# Varying a nanobody against a DUF7347 protein

The surface this nanobody covers is mostly helical, with exposed tyrosine and methionine side chains set among charged ones. It belongs to a DUF7347 domain-containing protein from a Candidatus Lokiarchaeota archaeon.

Target sequence: MKEDDDIYHSTFVGSHDILDKCILNKEEMDEYLKKTEHIDTKKEHDHLYSVMTNEMRREILKFIDIHARSFDELKEHFQLDDEKLNYHLSMLREMFFLMNTSTGWKATPHGLGFLYHTILK

Starting nanobody: EVQLVESGGGVVQPGGSLRLSCAASGFTVSRALLYWYRQAAGIERELIASITFRGSTQYVDSVKGRFTISRDNSENTMYLQMNSLRAEDTGLYYCAAIEDEGKSASSYWGQGTLVTVSS

In silico complex, binder last:
């Protein structure tokens, strides 16, 4: 139905201005869209955003922004040990704010939407 | 007060099976990253399995296909099913968890449960 498709598009696909900022390549974007297409957004809405109540994860998303950031780059910037950084990145990846790619960690359309429409607005 | 309590260890013959349990209190397993580690005598602890919040699992090569990590959110418990056990699987098995604490994160460890694989 169009209503469910519209909810999916607003949550994960992103607006034109967000997609213009996104640095995921075509293969990465296809993987992201495939992973998110089965998520029941009505059922999982509060859960999807609960990870962003943590200030460190908000700061990680802000630092990544429209860049690819390596694990080492994130470690140096935030001065976190491997265990803690891995934990925060896992939480962000599992809720579709970030993707770990061959060129580094990148924000998804979901992540950039939250960054520019909630954190930075 | 946070506690992780392992159980289910014991003595088993090669090729046998054991199921380890890790009961959590003082935090909710559904929002944590969960791990199993093992430690053989004289060796540092080895991460052997992990399960994420959404159920993604990872294993070291030496246990892939033989061990299965899982969790039951309603029982606040995680498990390690160990099949086709070998002598080199002998050791002390620990469950561990990491969750939010303010801006940072906290790690929790159980006391360990001993698994002995011997003929």
């Amino acid at each position: 139905m169009k209503e469910d498709d519209d909810i999916y598009h607003s949550t994960f696909v992103g607006s034109h201005d967000i997609l213009d900022k996104c640095i995921l390549n075509k293969e990465e974007m296809d993987e992201y869209l495939k992973k998110t297409e089965h998520i029941d957004t009505k059922k999982e809405h509060d859960h999807l955003y609960s990870v962003m109540t943590n200030e460190m994860r908000r700061e990680i998303l802000k630092f990544i922004d429209i860049h690819a950031r390596s694990f080492d780059e994130l470690k140096e910037h935030f001065q976190l040990d491997d265990e803690k950084l891995n934990y925060h990145l896992s939480m962000l990846r599992e809720m579709f704010f970030l993707m770990n790619t061959s060129t580094g960690w990148k924000a998804t359309p979901h992540g950039l939407g939250f960054l520019y429409h909630t954190i930075l607005k | 007060e946070v506690q992780l309590v392992e159980s289910g260890g014991g003595v088993v013959q090669p090729g046998g099976s054991l199921r380890l349990s890790c009961a959590a209190s003082g935090f909710t397993v559904s929002r944590a990253l969960l791990y199993w580690y093992r430690q053989a005598a004289g060796i540092e602890r080895e991460l052997i399995a992990s399960i994420t919040f959404r159920g993604s699992t990872q294993y070291v090569d030496s246990v892939k296909g033989r061990f299965t990590i899982s969790r039951d959110n309603s029982e606040n418990t995680m498990y390690l099913q160990m099949n086709s056990l070998r002598a080199e699987d002998t050791g002390l098995y620990y469950c561990a968890a990491i969750e939010d604490e303010g801006k940072s994160a906290s790690s929790y460890w159980g006391q360990g449960t001993l698994v002995t694989v011997s003929s």

Every structure here is a model, and every effect on binding comes from calculation rather than experiment. Each round mutates the incumbent, meaning the best design so far, and is judged against it. Residues are numbered sequentially along each chain, not by an antibody scheme, and CDR1, CDR2 and CDR3 are the nanobody's binding loops.

## Round 1: G102Y

Binder G102, in CDR3, only grazes target N54. What happens when it becomes a tyrosine?

Predicted affinity is about the same, so the incumbent stays. The ring finds no lasting partner. Nearby, binder K103 gains a backbone hydrogen bond with target M56 and binder S104 bonds to target H88, with no apparent net benefit.

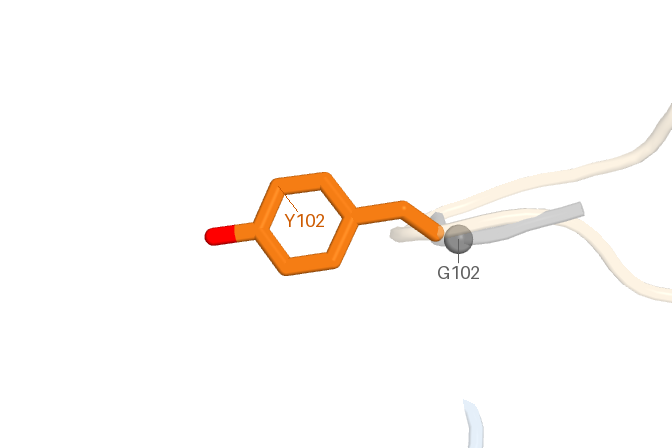
G102Y, with the old residue gray and the new one orange; target residues, blue in close-ups, are too distant to be drawn here. Each close-up shows one of several predicted models, with close polar atoms joined by dashes; the discussion ignores those that don't recur across predictions.

## Round 2: F53I and S107A

In CDR2, F53 rests against target H47, M91 and M95, while S107 in CDR3 hydrogen-bonds to target E83. How does the design fare with isoleucine and alanine in their places?

It ranks far worse, and the model cannot place it reliably on the target. An aromatic ring and a hydroxyl disappear together, so this round cannot say which loss matters.

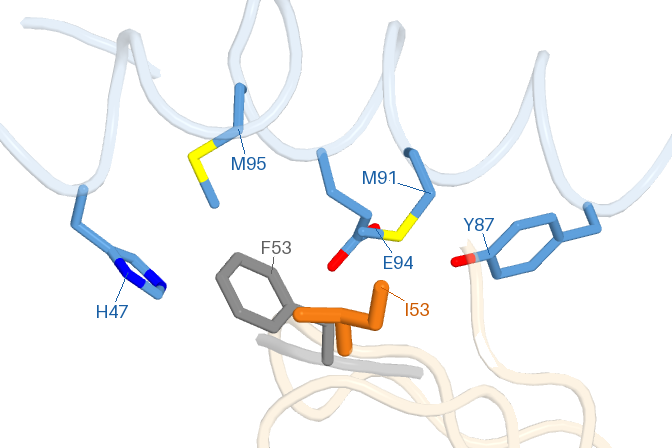
F53I, overlaid on the earlier design's pose, with target H47, Y87, M91, E94 and M95.

## Round 3: D100R

D100 in CDR3 forms a salt bridge with target R57, and both touches and hydrogen-bonds to target Y87. What does arginine do here?

Computed binding goes down sharply, leaving no dependable bound structure. The likely trouble is that a long, positive side chain now faces the target's own arginine.

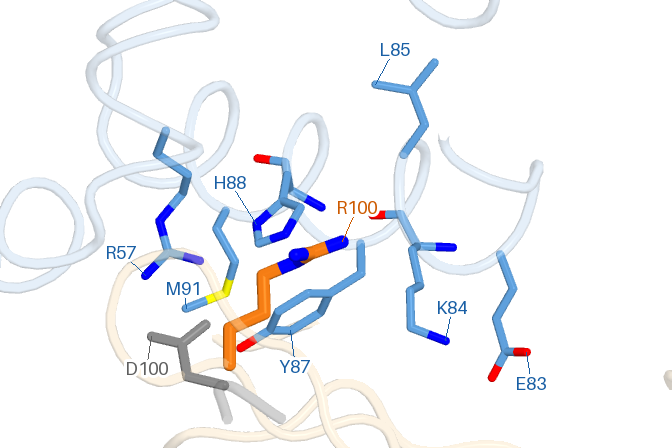
D100R, superimposed on the earlier pose, among target residues including R57, Y87 and H88.

## Round 4: I98K and S104H

Within CDR3, I98 lies against target E83, K84 and Y87, and S104 brushes target N54, K84 and H88. What if they become lysine and histidine?

Predicted affinity is much lower, and the variant's position is uncertain. Lysine may bring charge into a snug contact, or histidine may crowd the loop, but the effects cannot be separated.

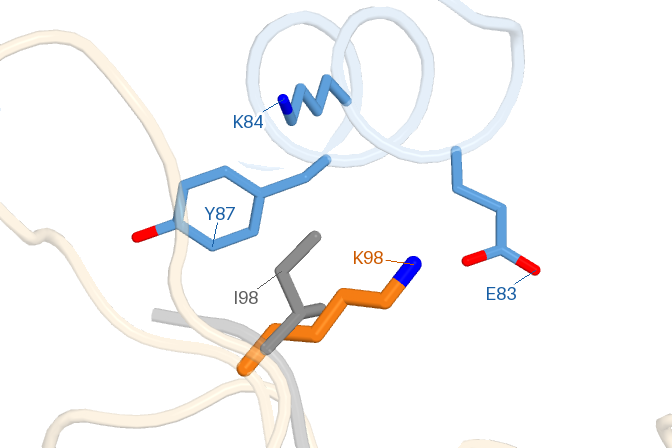
I98K beside target E83, K84 and Y87.

## Round 5: S107A

The hydroxyl of binder S107 bonds to target E83. What does alanine do as the only mutation?

The design ranks far worse, with no trustworthy arrangement of the complex. Alanine is serine without the hydroxyl, so the polar link to target E83 probably matters. This mutation alone could account for round 2.

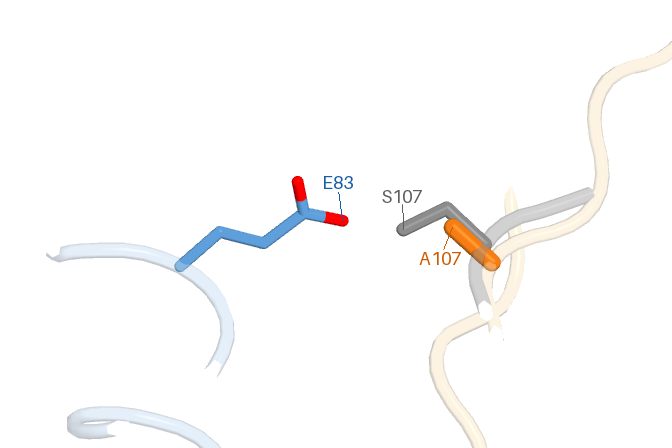
S107A, placed on the earlier pose, next to target E83.

## Round 6: A105D

The methyl group of A105, in CDR3, sits against target Y87. How does aspartate compare?

Computed binding drops steeply, and no clear binding mode emerges. A carboxylate is costly to strip of water, and it plausibly fits poorly in a small space beside an aromatic ring.

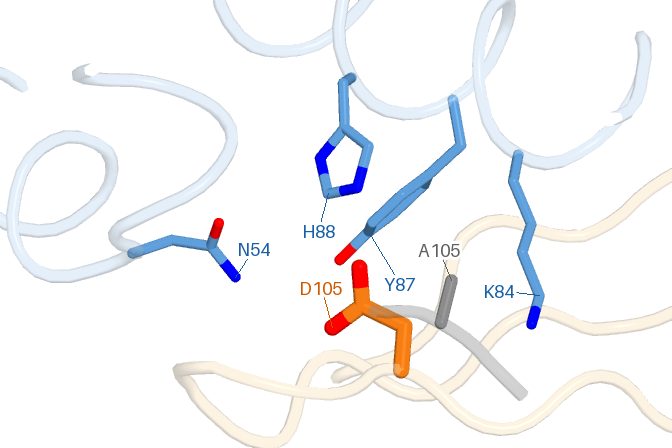
A105D with target N54, K84, Y87 and H88.

## Round 7: F53I

Binder F53 contacts target H47, M91 and M95. What does isoleucine do on its own?

Predicted affinity is higher, and F53I joins the incumbent. The isoleucine keeps target M91 and M95 while giving up H47, so a compact, branched side chain may suit the flexible methionines better than a ring. This also points to S107A as the problem in round 2.

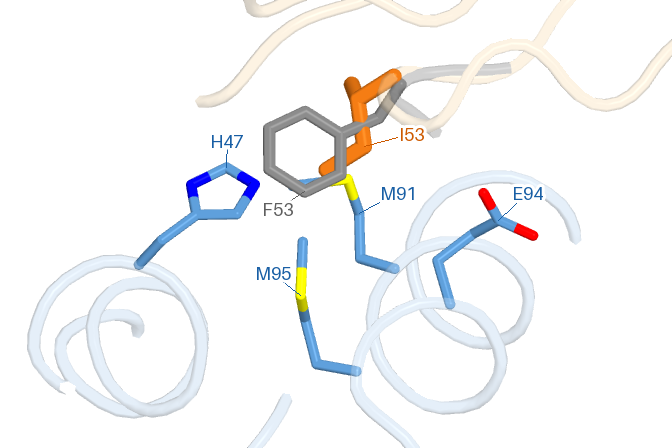
F53I near target H47, M91, E94 and M95.

## Round 8: I98H

In the new incumbent, binder I98 leans on target K84 and Y87. What follows from a switch to histidine?

The variant ranks much worse and cannot be positioned with confidence. A flat, polar ring is probably a poor substitute for isoleucine's hydrocarbon surface.

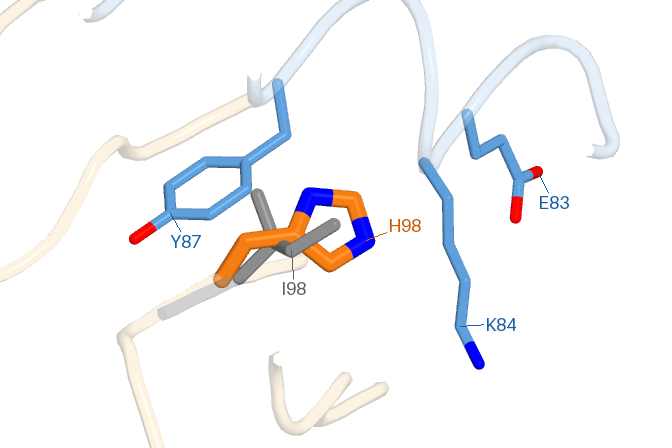
I98H alongside target E83, K84 and Y87.

## Round 9: R54Y

Binder R54, in CDR2, forms a salt bridge with target E44, bonds through its backbone to target E94, and lies along target E94, M95 and F96. How does tyrosine fare there?

Computed binding goes far down, and the complex is no longer well defined. Tyrosine offers packing surface, but it lacks the positive charge and flexibility that seem to suit this acidic patch.

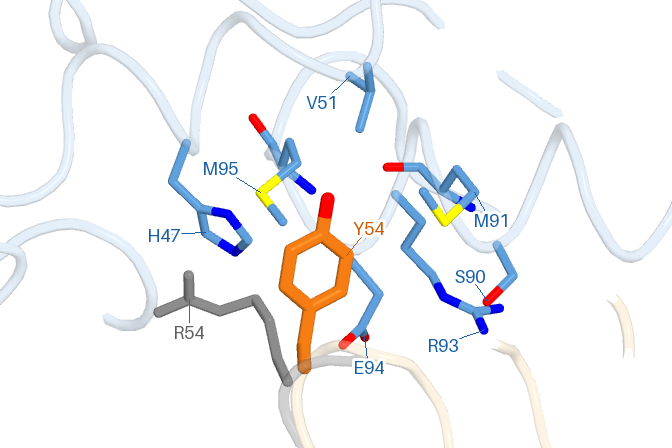
R54Y, overlaid on the earlier pose, with target residues including H47, E94 and M95.

## Round 10: E99W

E99 in CDR3 makes only glancing contact with target Y87. What comes of putting tryptophan there?

Predicted affinity is far lower, with no reliable placement on the target. The glutamate's sparse contacts do not explain this, though such a bulky replacement might distort the loop.

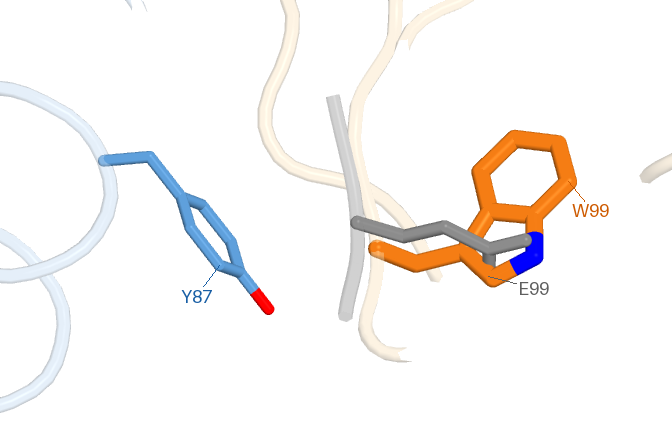
E99W and target Y87.

## Round 11: L33Y

L33 in CDR1 presses against target Y87. What changes when it becomes tyrosine?

The design ranks worse, and the incumbent stands. The tyrosine touches target Y87 and S90, and the binder's framework Y37 meets target E83. However, binder I53 loses target M95, and binder D100 loses its hold on target N54. The larger ring may shift the nanobody enough to cost more than it adds.

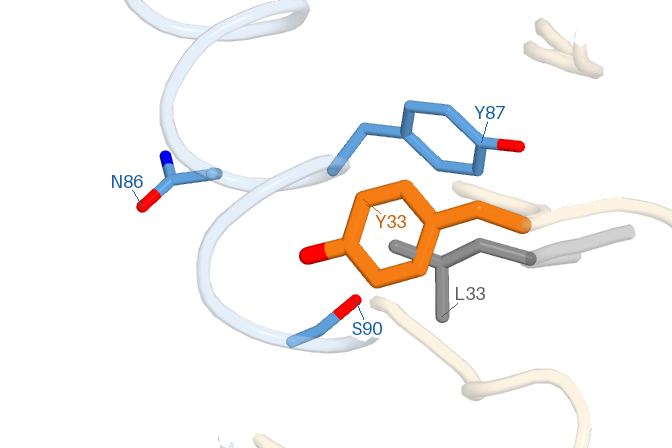
L33Y with target N86, Y87 and S90.

## Round 12: K103M

K103 in CDR3 lies against target E55, forms a salt bridge with it, and bonds backbone to backbone with target M56. How does methionine compare?

Computed binding falls a long way, and the model settles on no convincing complex. Methionine is similarly long but uncharged, which suggests that attraction to target E55 matters.

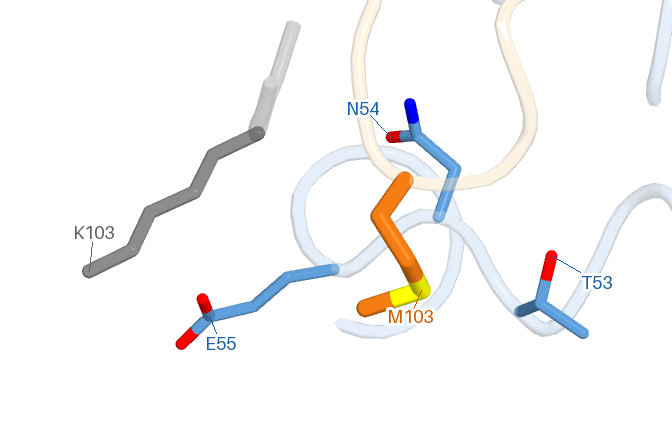
K103M, superimposed on the earlier pose, beside target T53, N54 and E55.

## Round 13: L33Y and S107K

Binder L33 contacts target Y87, and binder S107 hydrogen-bonds to target E83. What do tyrosine and lysine do together at these positions?

Computed binding goes up, and both mutations are carried forward. The tyrosine spreads across target Y87, S90 and M91, while the lysine rests against target E83 and forms a salt bridge.

Since L33Y alone ranks worse, adding S107K is what turns the result around, plausibly through that charge pair. S107K is not tested alone, so it remains open whether the tyrosine helps or is merely tolerated.

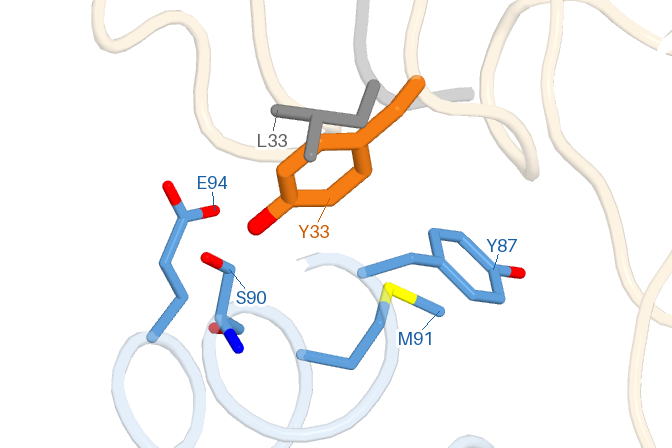
L33Y among target Y87, S90, M91 and E94.

## Round 14: K103P

Binder K103 still touches target E55 and shares a backbone hydrogen bond with target M56. What is the effect of proline?

The variant ranks far worse, and its bound position is unresolved. Proline removes the charge, lacks a backbone NH and restricts the loop's shape, any of which could contribute.

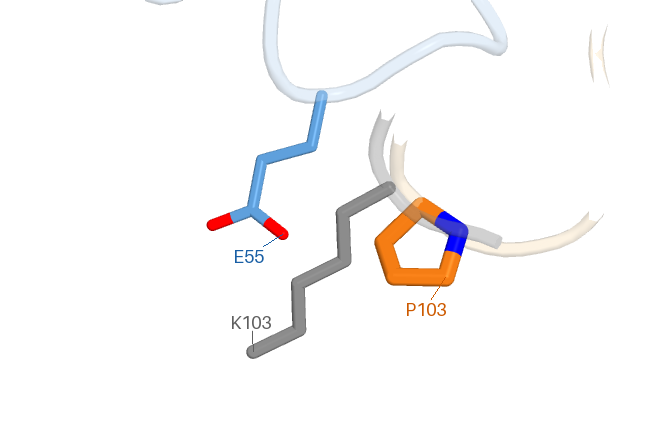
K103P next to target E55.

## Round 15: D100K

Binder D100 now hydrogen-bonds to target N54 and Y87 while keeping its salt bridge with target R57. What happens with lysine?

Predicted affinity is much lower, and no credible complex results. As with arginine in round 3, a longer, positive side chain probably disrupts a network built around a short acid.

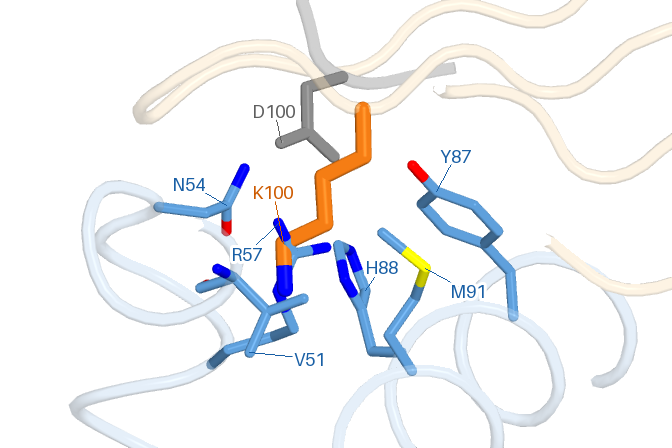
D100K, placed on the earlier pose, with target residues including N54, R57 and Y87.

## Round 16: E99A

Binder E99 hardly reaches target Y87. What does alanine do there?

The design ranks better and becomes the incumbent. Alanine has just as little contact with the target, but binder Y33 gains a hydrogen bond to target E94. The benefit looks indirect: a small, neutral residue may let CDR3 settle more comfortably, which would also fit tryptophan's poor showing.

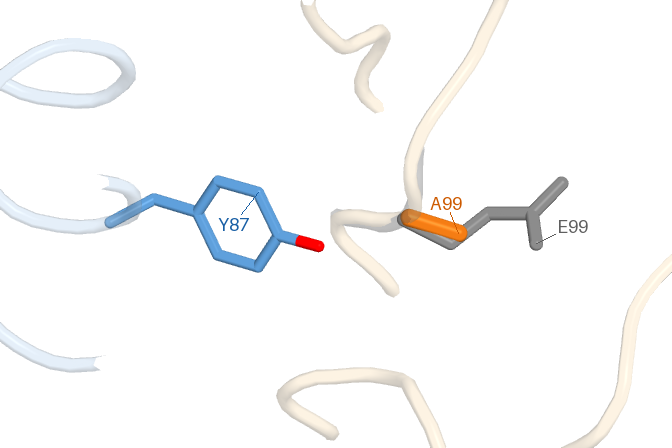
E99A near target Y87.

## Round 17: I98H

With Y33, A99 and K107 now in the binder, its I98 sits against target E83 and Y87. How does histidine fare in this setting?

Computed binding goes down heavily, as in round 8. Histidine touches the same target residues, and new contacts appear from binder S30 and I53 to target H47 and from binder R31 to target S50. Yet binder Y33 and R54 lose their hydrogen bonds to target E94, and binder K103 loses its bond to target M56. The ring seems to nudge the wider interface out of alignment.

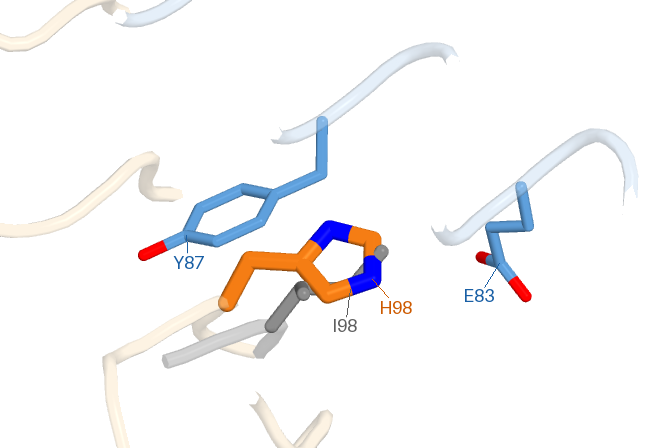
I98H with target E83 and Y87.

## Round 18: K103P and K107T

Binder K103 contacts target E55 and M56, and binder K107 pairs with target E83. What if they become proline and threonine?

Predicted affinity is far lower. Proline only skims target N54, E55 and M56, and threonine offers target E83 a hydrogen bond in place of the salt bridge. Binder S104 also loses target M56 and H88, and binder Y33 loses its bond to target E94. Given round 14, proline may be enough to explain the drop; threonine's share is unknown.

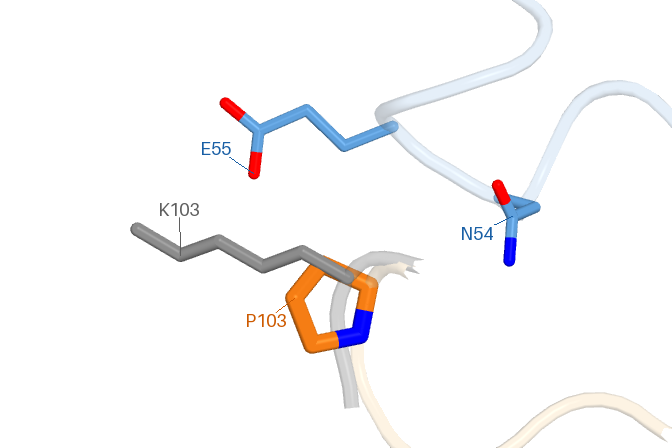
K103P beside target N54 and E55.

## The top-ranked design

The best design is the incumbent from round 16, carrying L33Y, F53I, E99A and S107K. It ranks far better than the start, and its interface is predicted with confidence.

Final sequence: EVQLVESGGGVVQPGGSLRLSCAASGFTVSRAYLYWYRQAAGIERELIASITIRGSTQYVDSVKGRFTISRDNSENTMYLQMNSLRAEDTGLYYCAAIADEGKSASKYWGQGTLVTVSS

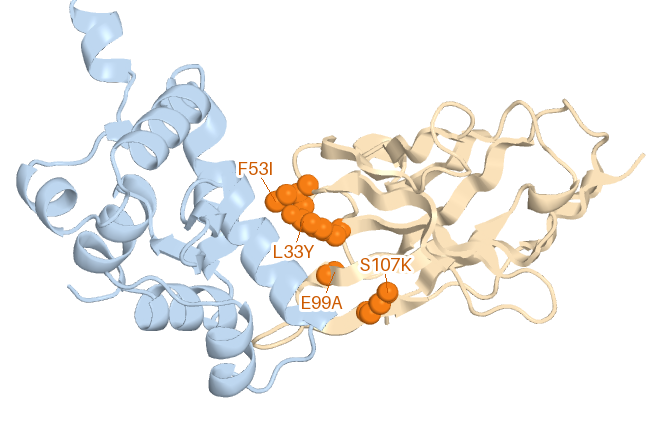
The whole final complex, with the target pale blue, the binder pale orange and the side chains that differ from the start as orange spheres.

## What this target wants from a binder

The predictions favor close, largely nonpolar packing around target Y87, supplied by binder I98, A105 and Y33. That tyrosine comes out ahead only when accompanied by lysine at binder position 107. Against target M91 and M95, isoleucine at binder position 53 ranks above phenylalanine.

Around this center, the models favor complementary charges. The binder presents D100 to target R57, R54 to target E44, K103 to target E55 and K107 to target E83. Hydrogen bonds complete the modelled interface, from binder Y33 and T52 to target E94, binder Y37 to target E83, and binder S104 to target H88. Binder position 99 scarcely meets the target, yet does best with small, neutral alanine among the residues tried.

The binder changes that the predictions disfavor are positive charge at 100, histidine at 98, aspartate at 105, tryptophan at 99, tyrosine at 54, alanine at 107, and methionine or proline at 103. They also argue for judging each mutation across the whole interface, because a side chain can keep or add contacts while loosening others farther away.